Substitutions in a minibinder against a YdhG-like protein

The target is a YdhG-like domain-containing protein from Alphaproteobacteria.

Target sequence: MVQSKAADVDTFLADADPARRPWLEKLRQMVRTNLPGHVEGMQWGMPVYSVDGKAIIAFASQKQYVSIYLTGVTIPPQHEEAWSKLDHGKGCVRFRKAEKIEFDLLAAILRDGVKA

Starting binder sequence: QSLPEVLNQVEFLIAQEDDLIESIEDELEKSKEDKEANKSVYEESAKRLKEIKKLAKELERIIKEVKGLDDETAIKLMEEYIEKFEKFIKNNQ

Nothing here rests on measurement: every structure and outcome is a computed prediction.

Trial 1. Problem: Does E27→S, in the binder's first helix, cost any binding? Solution: No, predicted binding holds. E27 only grazes target K63 and serine finds no lasting partner, so there was probably little to lose. The starting design remains the incumbent, the best so far, on which the next trial builds.

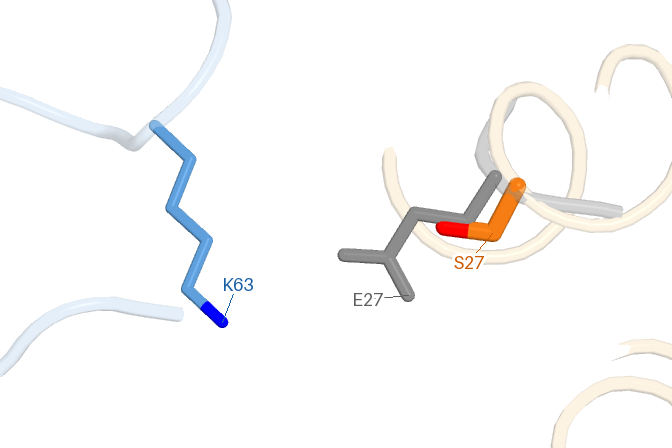
E27→S near target K63, with the old side chain gray, the new one orange and target residues blue. Throughout, dashed lines are the polar contacts of just the one model drawn; a bond that most other predictions lack is treated as absent in the text.

Trial 2. Problem: Is complex formation favoured or disfavoured by N8→T/D26→N, both in helix 1? Solution: Disfavoured, by prediction. T8 still lies against target K54 and A55 but lacks asparagine's hydrogen bond to the A55 backbone. Neutral N26 gives up the salt bridge to target R96. Either loss could be responsible, and the incumbent stays.

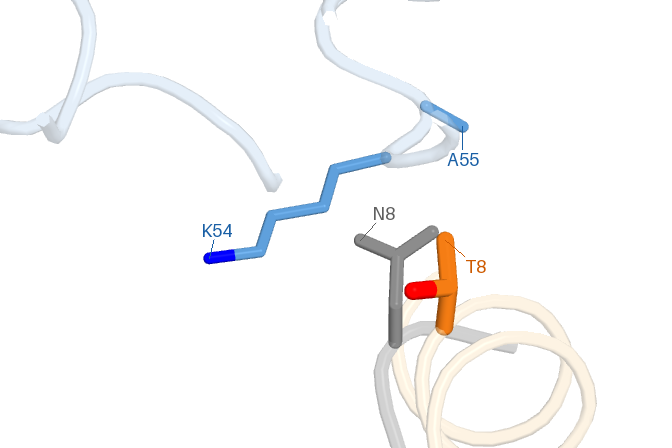
N8→T beside target K54 and A55.

Trial 3. Problem: Does N8→E/D19→Y/L20→W/K90→Y make a better or a worse binder? Solution: A far worse one, as modelled. Binder D19 had hydrogen-bonded to target Y65, S67 and Y69 and paired with R94. N8 had held target A55, L20 touched M1, and K90, in helix 3, grazed Q3. The variant has no reliable placement, so contacts cannot apportion the blame. It is discarded.

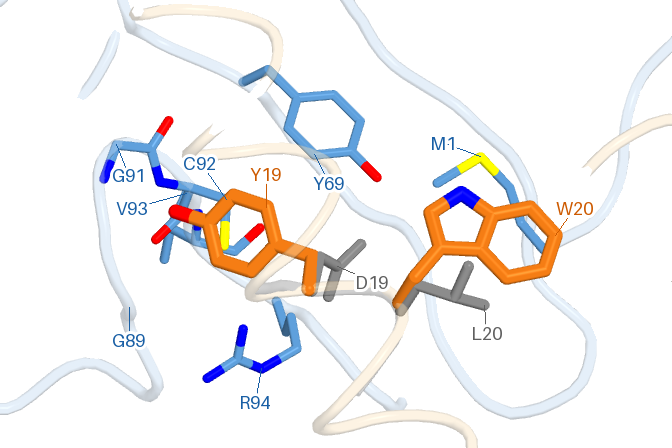
D19→Y and L20→W, overlaid on the earlier design's pose, with target M1, Y69, C92 and R94.

Trial 4. Problem: Rate D19→F/E86→Y as positive, negative or null for affinity. Solution: Null, the prediction suggests. F19 trades aspartate's polar bonds for packing against target S67, Y69, H88 and C92 through R94, while binder E22 gains a salt bridge to R94. In helix 3, Y86 touches target Q3, whereas E86 hydrogen-bonded to W44. The new contacts may offset the lost ones. The incumbent stands.

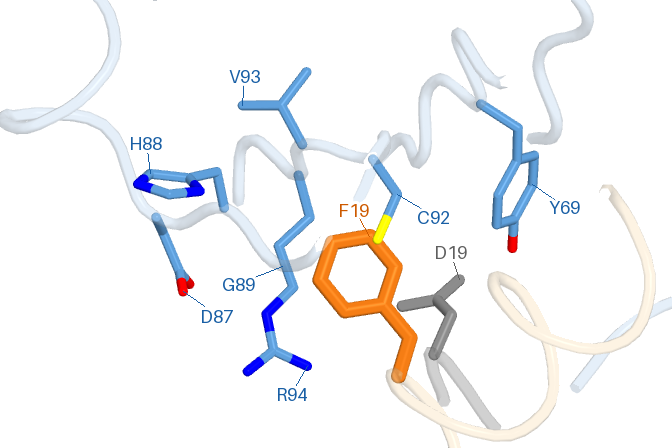
D19→F among target Y69, H88, C92, V93 and R94.

Trial 5. Problem: Good or bad for binding: E11→D/F12→R/A15→L/D18→Y? Solution: Predicted to be very bad, and not kept. Along helix 1, E11 had brushed target T71, F12 nestled among W44, A55, A58 and Y69, A15 met G91, and D18 bonded to the K90 backbone. No dependable pose remains. Putting a charge in F12's nonpolar site is a plausible cause, but is not tested alone.

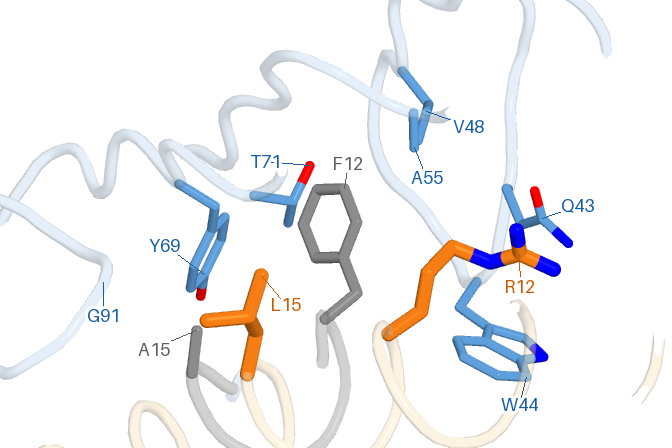
F12→R and A15→L near target W44, A55, Y69 and G91.

Trial 6. Problem: Does E27→W cost any binding? Solution: No, modelled binding is about level. Tryptophan loses glutamate's faint touch on target K63 and finds nothing steady in exchange. Large and small side chains fare alike, suggesting a position at the edge of the interface. The incumbent is unchanged.

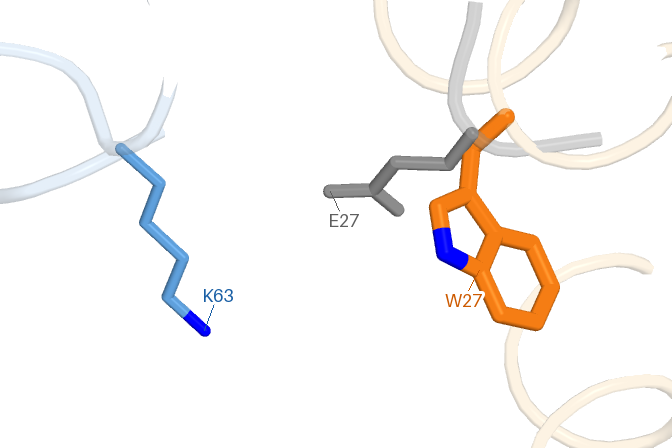
E27→W near target K63.

Trial 7. Problem: Is complex formation favoured or disfavoured by L13→F? Solution: Neither, in the prediction. Both helix 1 side chains rest on target W44, although binder E86 loses its hold on that residue in the variant. An aromatic ring seems to offer no net advantage over leucine, which stays.

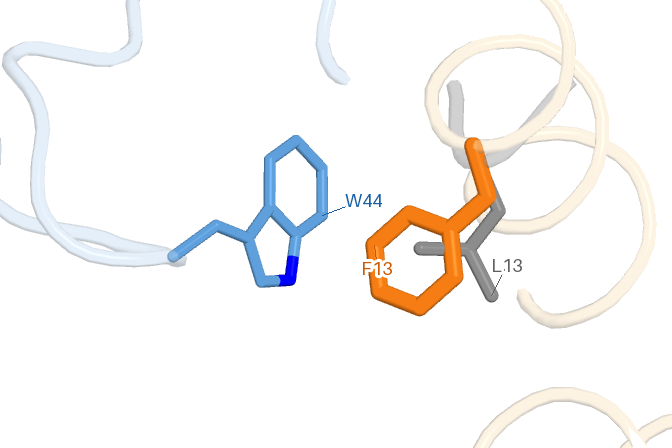
L13→F beside target W44.

Trial 8. Problem: Does F12→M make a better or a worse binder? Solution: A better one, by prediction. Methionine keeps target W44 and Y69 and exchanges A55 and A58 for M46 and T71. Binder N8 also gains a hydrogen bond to the target G53 backbone. A flexible, unbranched nonpolar chain may fit this site better than a rigid ring. The variant becomes the incumbent.

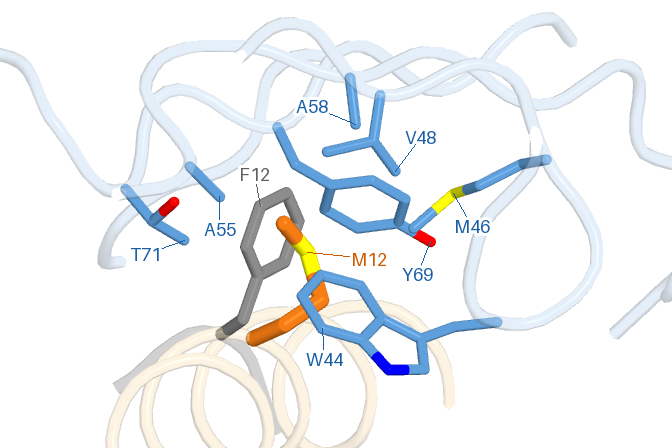
F12→M among target W44, M46, A55, A58, Y69 and T71.

Trial 9. Problem: Rate N8→G/D19→P/E22→G/Q93→M for affinity. Solution: Strongly negative, as computed, so it is dropped. G8 loses the bonds to the target G53 and A55 backbone, P19 loses aspartate's side-chain bonds and salt bridge, and G22 leaves target R94. The binder shifts, and terminal M93 settles on target Q3, S4 and K5, where glutamine made little contact. Glycine and proline may also weaken helix 1.

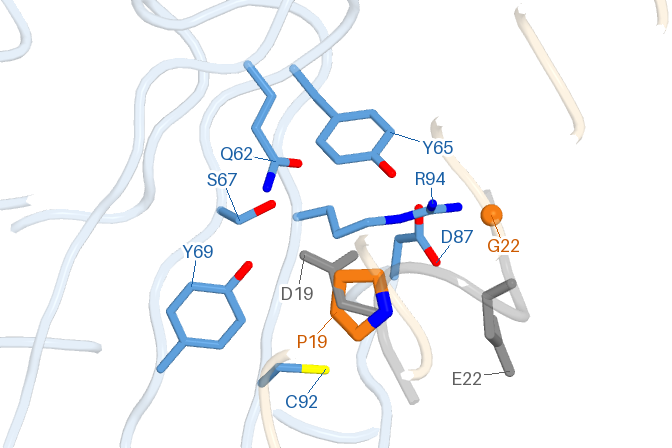
D19→P and E22→G near target Y65, S67, Y69, C92 and R94.

Trial 10. Problem: Good or bad for binding: N8→I/Q9→L/M12→L/A15→G? Solution: Very bad, according to the prediction. The substitutions remove N8's bonds to the target backbone and alter residues touching target W44 (Q9, M12) and Y69 (M12, A15). With no trustworthy pose, the cause is unresolved. The incumbent remains.

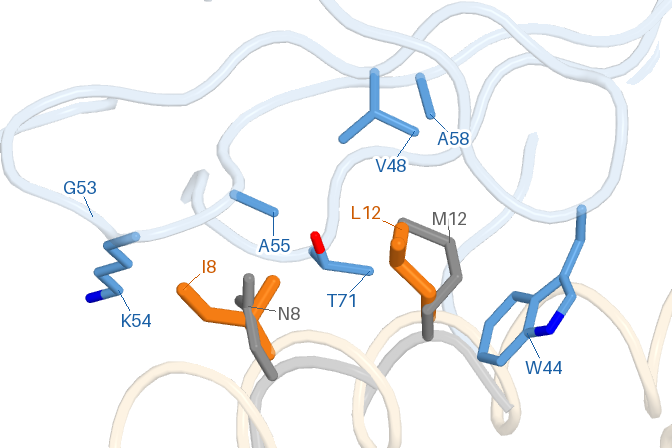
M12→L and N8→I near target W44, K54, A55 and T71.

Trial 11. Problem: Does Q16→R/E22→K, in helix 1, cost any binding? Solution: No, it gains predicted binding. R16 keeps glutamine's contacts with target M1 and Y69 and also reaches W44 and M46. K22 lies on target R94 as glutamate did, but brings a like charge near R96. Arginine's long chain beside aromatic rings seems the likelier benefit, though neither substitution is isolated. Both enter the incumbent.

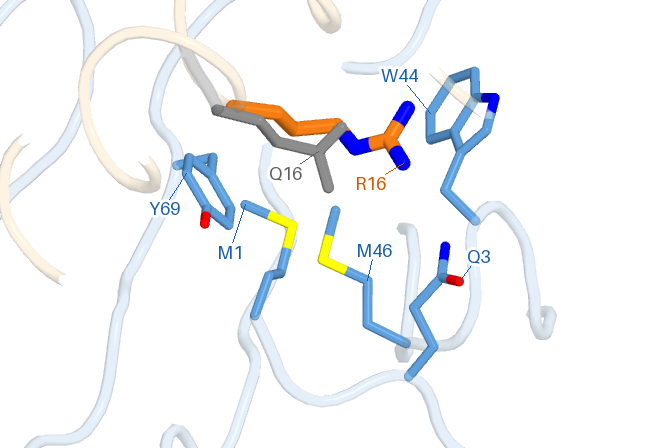
Q16→R among target M1, Q3, W44, M46 and Y69.

Trial 12. Problem: Is complex formation favoured or disfavoured by E27→K? Solution: Neither; it is predicted to be about the same. Glutamate skims target K63 and Q64, and lysine has no persistent contact. Even reversing the charge seems to matter little here, and E27 stays.

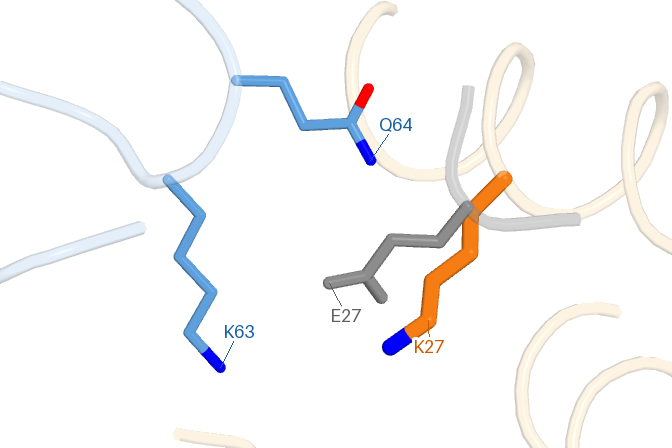
E27→K near target K63 and Q64.

Trial 13. Problem: Does N8→W/L20→V make a better or a worse binder? Solution: A worse one, as modelled. W8 still touches target K54 but loses the hydrogen bond to the A55 backbone, while V20 retains leucine's contact with target M1. As in trial 2, that missing bond is a suspect without being proven the cause. Neither substitution is kept.

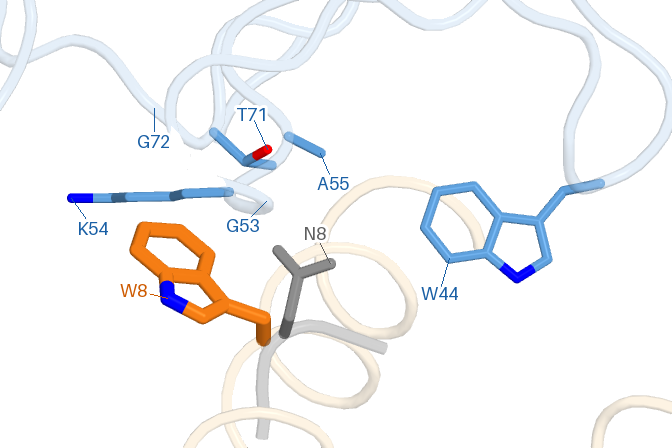
N8→W near target G53, K54 and A55.

Trial 14. Problem: Rate E11→K/D26→P for affinity. Solution: Negative, by prediction. In the incumbent, E11 forms a salt bridge with target K115 and D26 with R96. Both vanish, and K11's new hydrogen bond to the target T71 backbone apparently cannot compensate. Proline may also distort the helix. The incumbent holds.

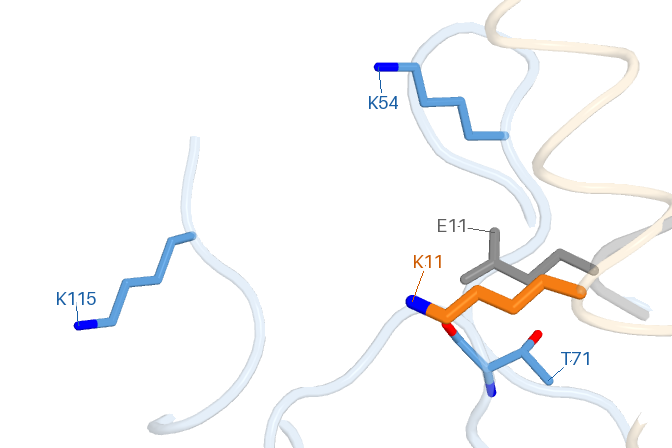
E11→K near target K54, T71 and K115.

Trial 15. Problem: Good or bad for binding: E5→L? Solution: Neither, in the prediction. Early in helix 1, glutamate has no steady partner, whereas leucine touches target G53. This peripheral contact seems too small to matter, and is not carried forward.

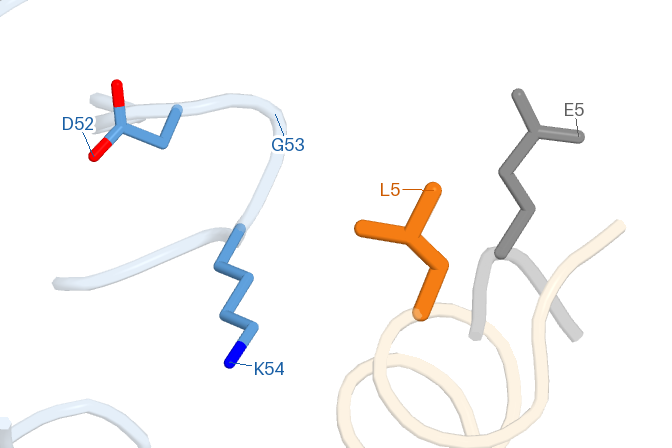
E5→L near target D52, G53 and K54.

Trial 16. Problem: Does D19→E/I89→R cost any binding? Solution: Yes, the predicted loss is large. E19 still hydrogen-bonds to target Y65 and S67 but loses the bond to Y69 and the salt bridge to R94. In helix 3, R89 touches target Q3 as isoleucine did. Glutamate may be too long for the polar network and lack the nonpolar surface that F19 offered, though R89 could share the blame. The pair is rejected.

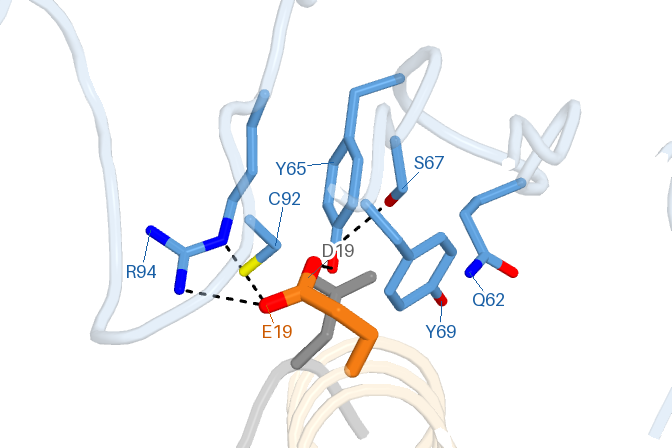
D19→E among target Y65, S67, Y69 and R94.

Trial 17. Problem: Is complex formation favoured or disfavoured by L13→I/D26→E/K30→V/S45→D? Solution: Favoured, by prediction. I13 reaches target W44, which L13 no longer touched. E26 preserves the salt bridge to target R96, and V30, like lysine, only brushes Q64. In helix 2, D45 hydrogen-bonds to the target M1 backbone, where serine had no partner. Binder M12 shifts from target Y69 and T71 toward A55 and I57. The added contacts may explain the gain, but no single substitution can be credited. All join the incumbent.

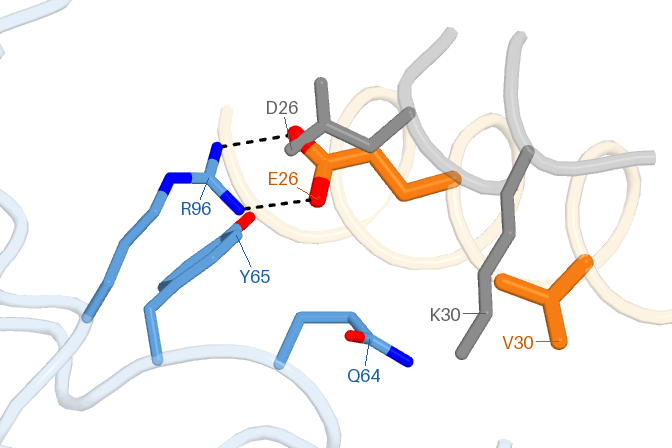
D26→E and K30→V near target Q64, Y65 and R96.

Trial 18. Problem: Does I24→L make a better or a worse binder? Solution: Neither; predicted binding stays comparable. Both helix 1 side chains lean on target M1, which suggests that either nonpolar shape serves. I24 is retained.

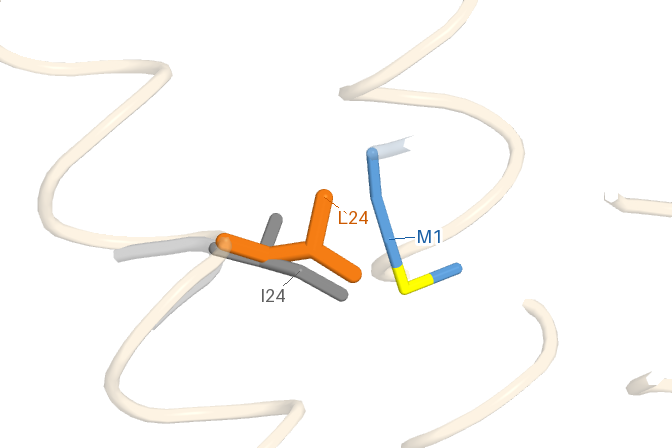
I24→L beside target M1.

The best design overall comes from trial 17 and carries F12→M/L13→I/Q16→R/E22→K/D26→E/K30→V/S45→D. It is predicted to bind far better than the starting design, with a confidently modelled interface.

Final binder sequence: QSLPEVLNQVEMIIAREDDLIKSIEEELEVSKEDKEANKSVYEEDAKRLKEIKKLAKELERIIKEVKGLDDETAIKLMEEYIEKFEKFIKNNQ

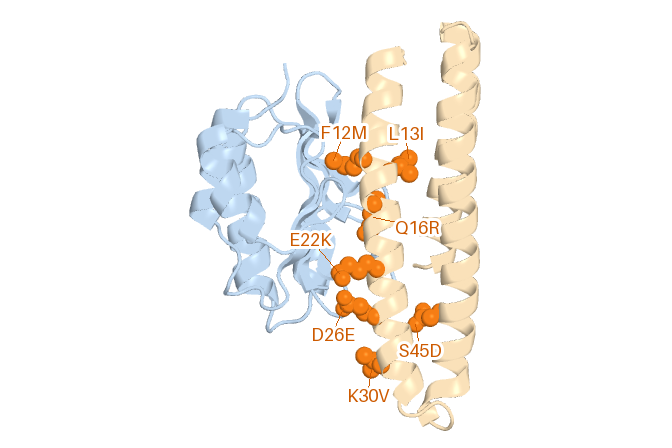
The final complex, with the target pale blue, the binder pale orange and side chains that differ from the start as orange spheres.

The predictions favour a binder whose first helix carries most of the interface. The clearest preference is methionine over phenylalanine at binder position 12, against the nonpolar patch around target W44 and M46. Alongside it, the best design has nonpolar I13 on target W44, and R16 hydrogen-bonding to target Q3, Y69 and the W44 backbone. Binder D45 and helix 3 help hold the target's N-terminus.

Among polar positions, the predictions favour keeping binder N8 for the target A55 backbone, an acid at 26 for target R96 and perhaps E11 for target K115. Binder D19 suits target Y65, S67, Y69 and R94, though phenylalanine was tolerated there alongside Y86. Binder positions 5 and 27 appear permissive. The predictions disfavour variants that replace N8, remove the acid at 26, put glutamate, tyrosine or proline at 19, put arginine or leucine at 12, or add glycine to helix 1, although each of these warnings comes from substitutions tried in combination.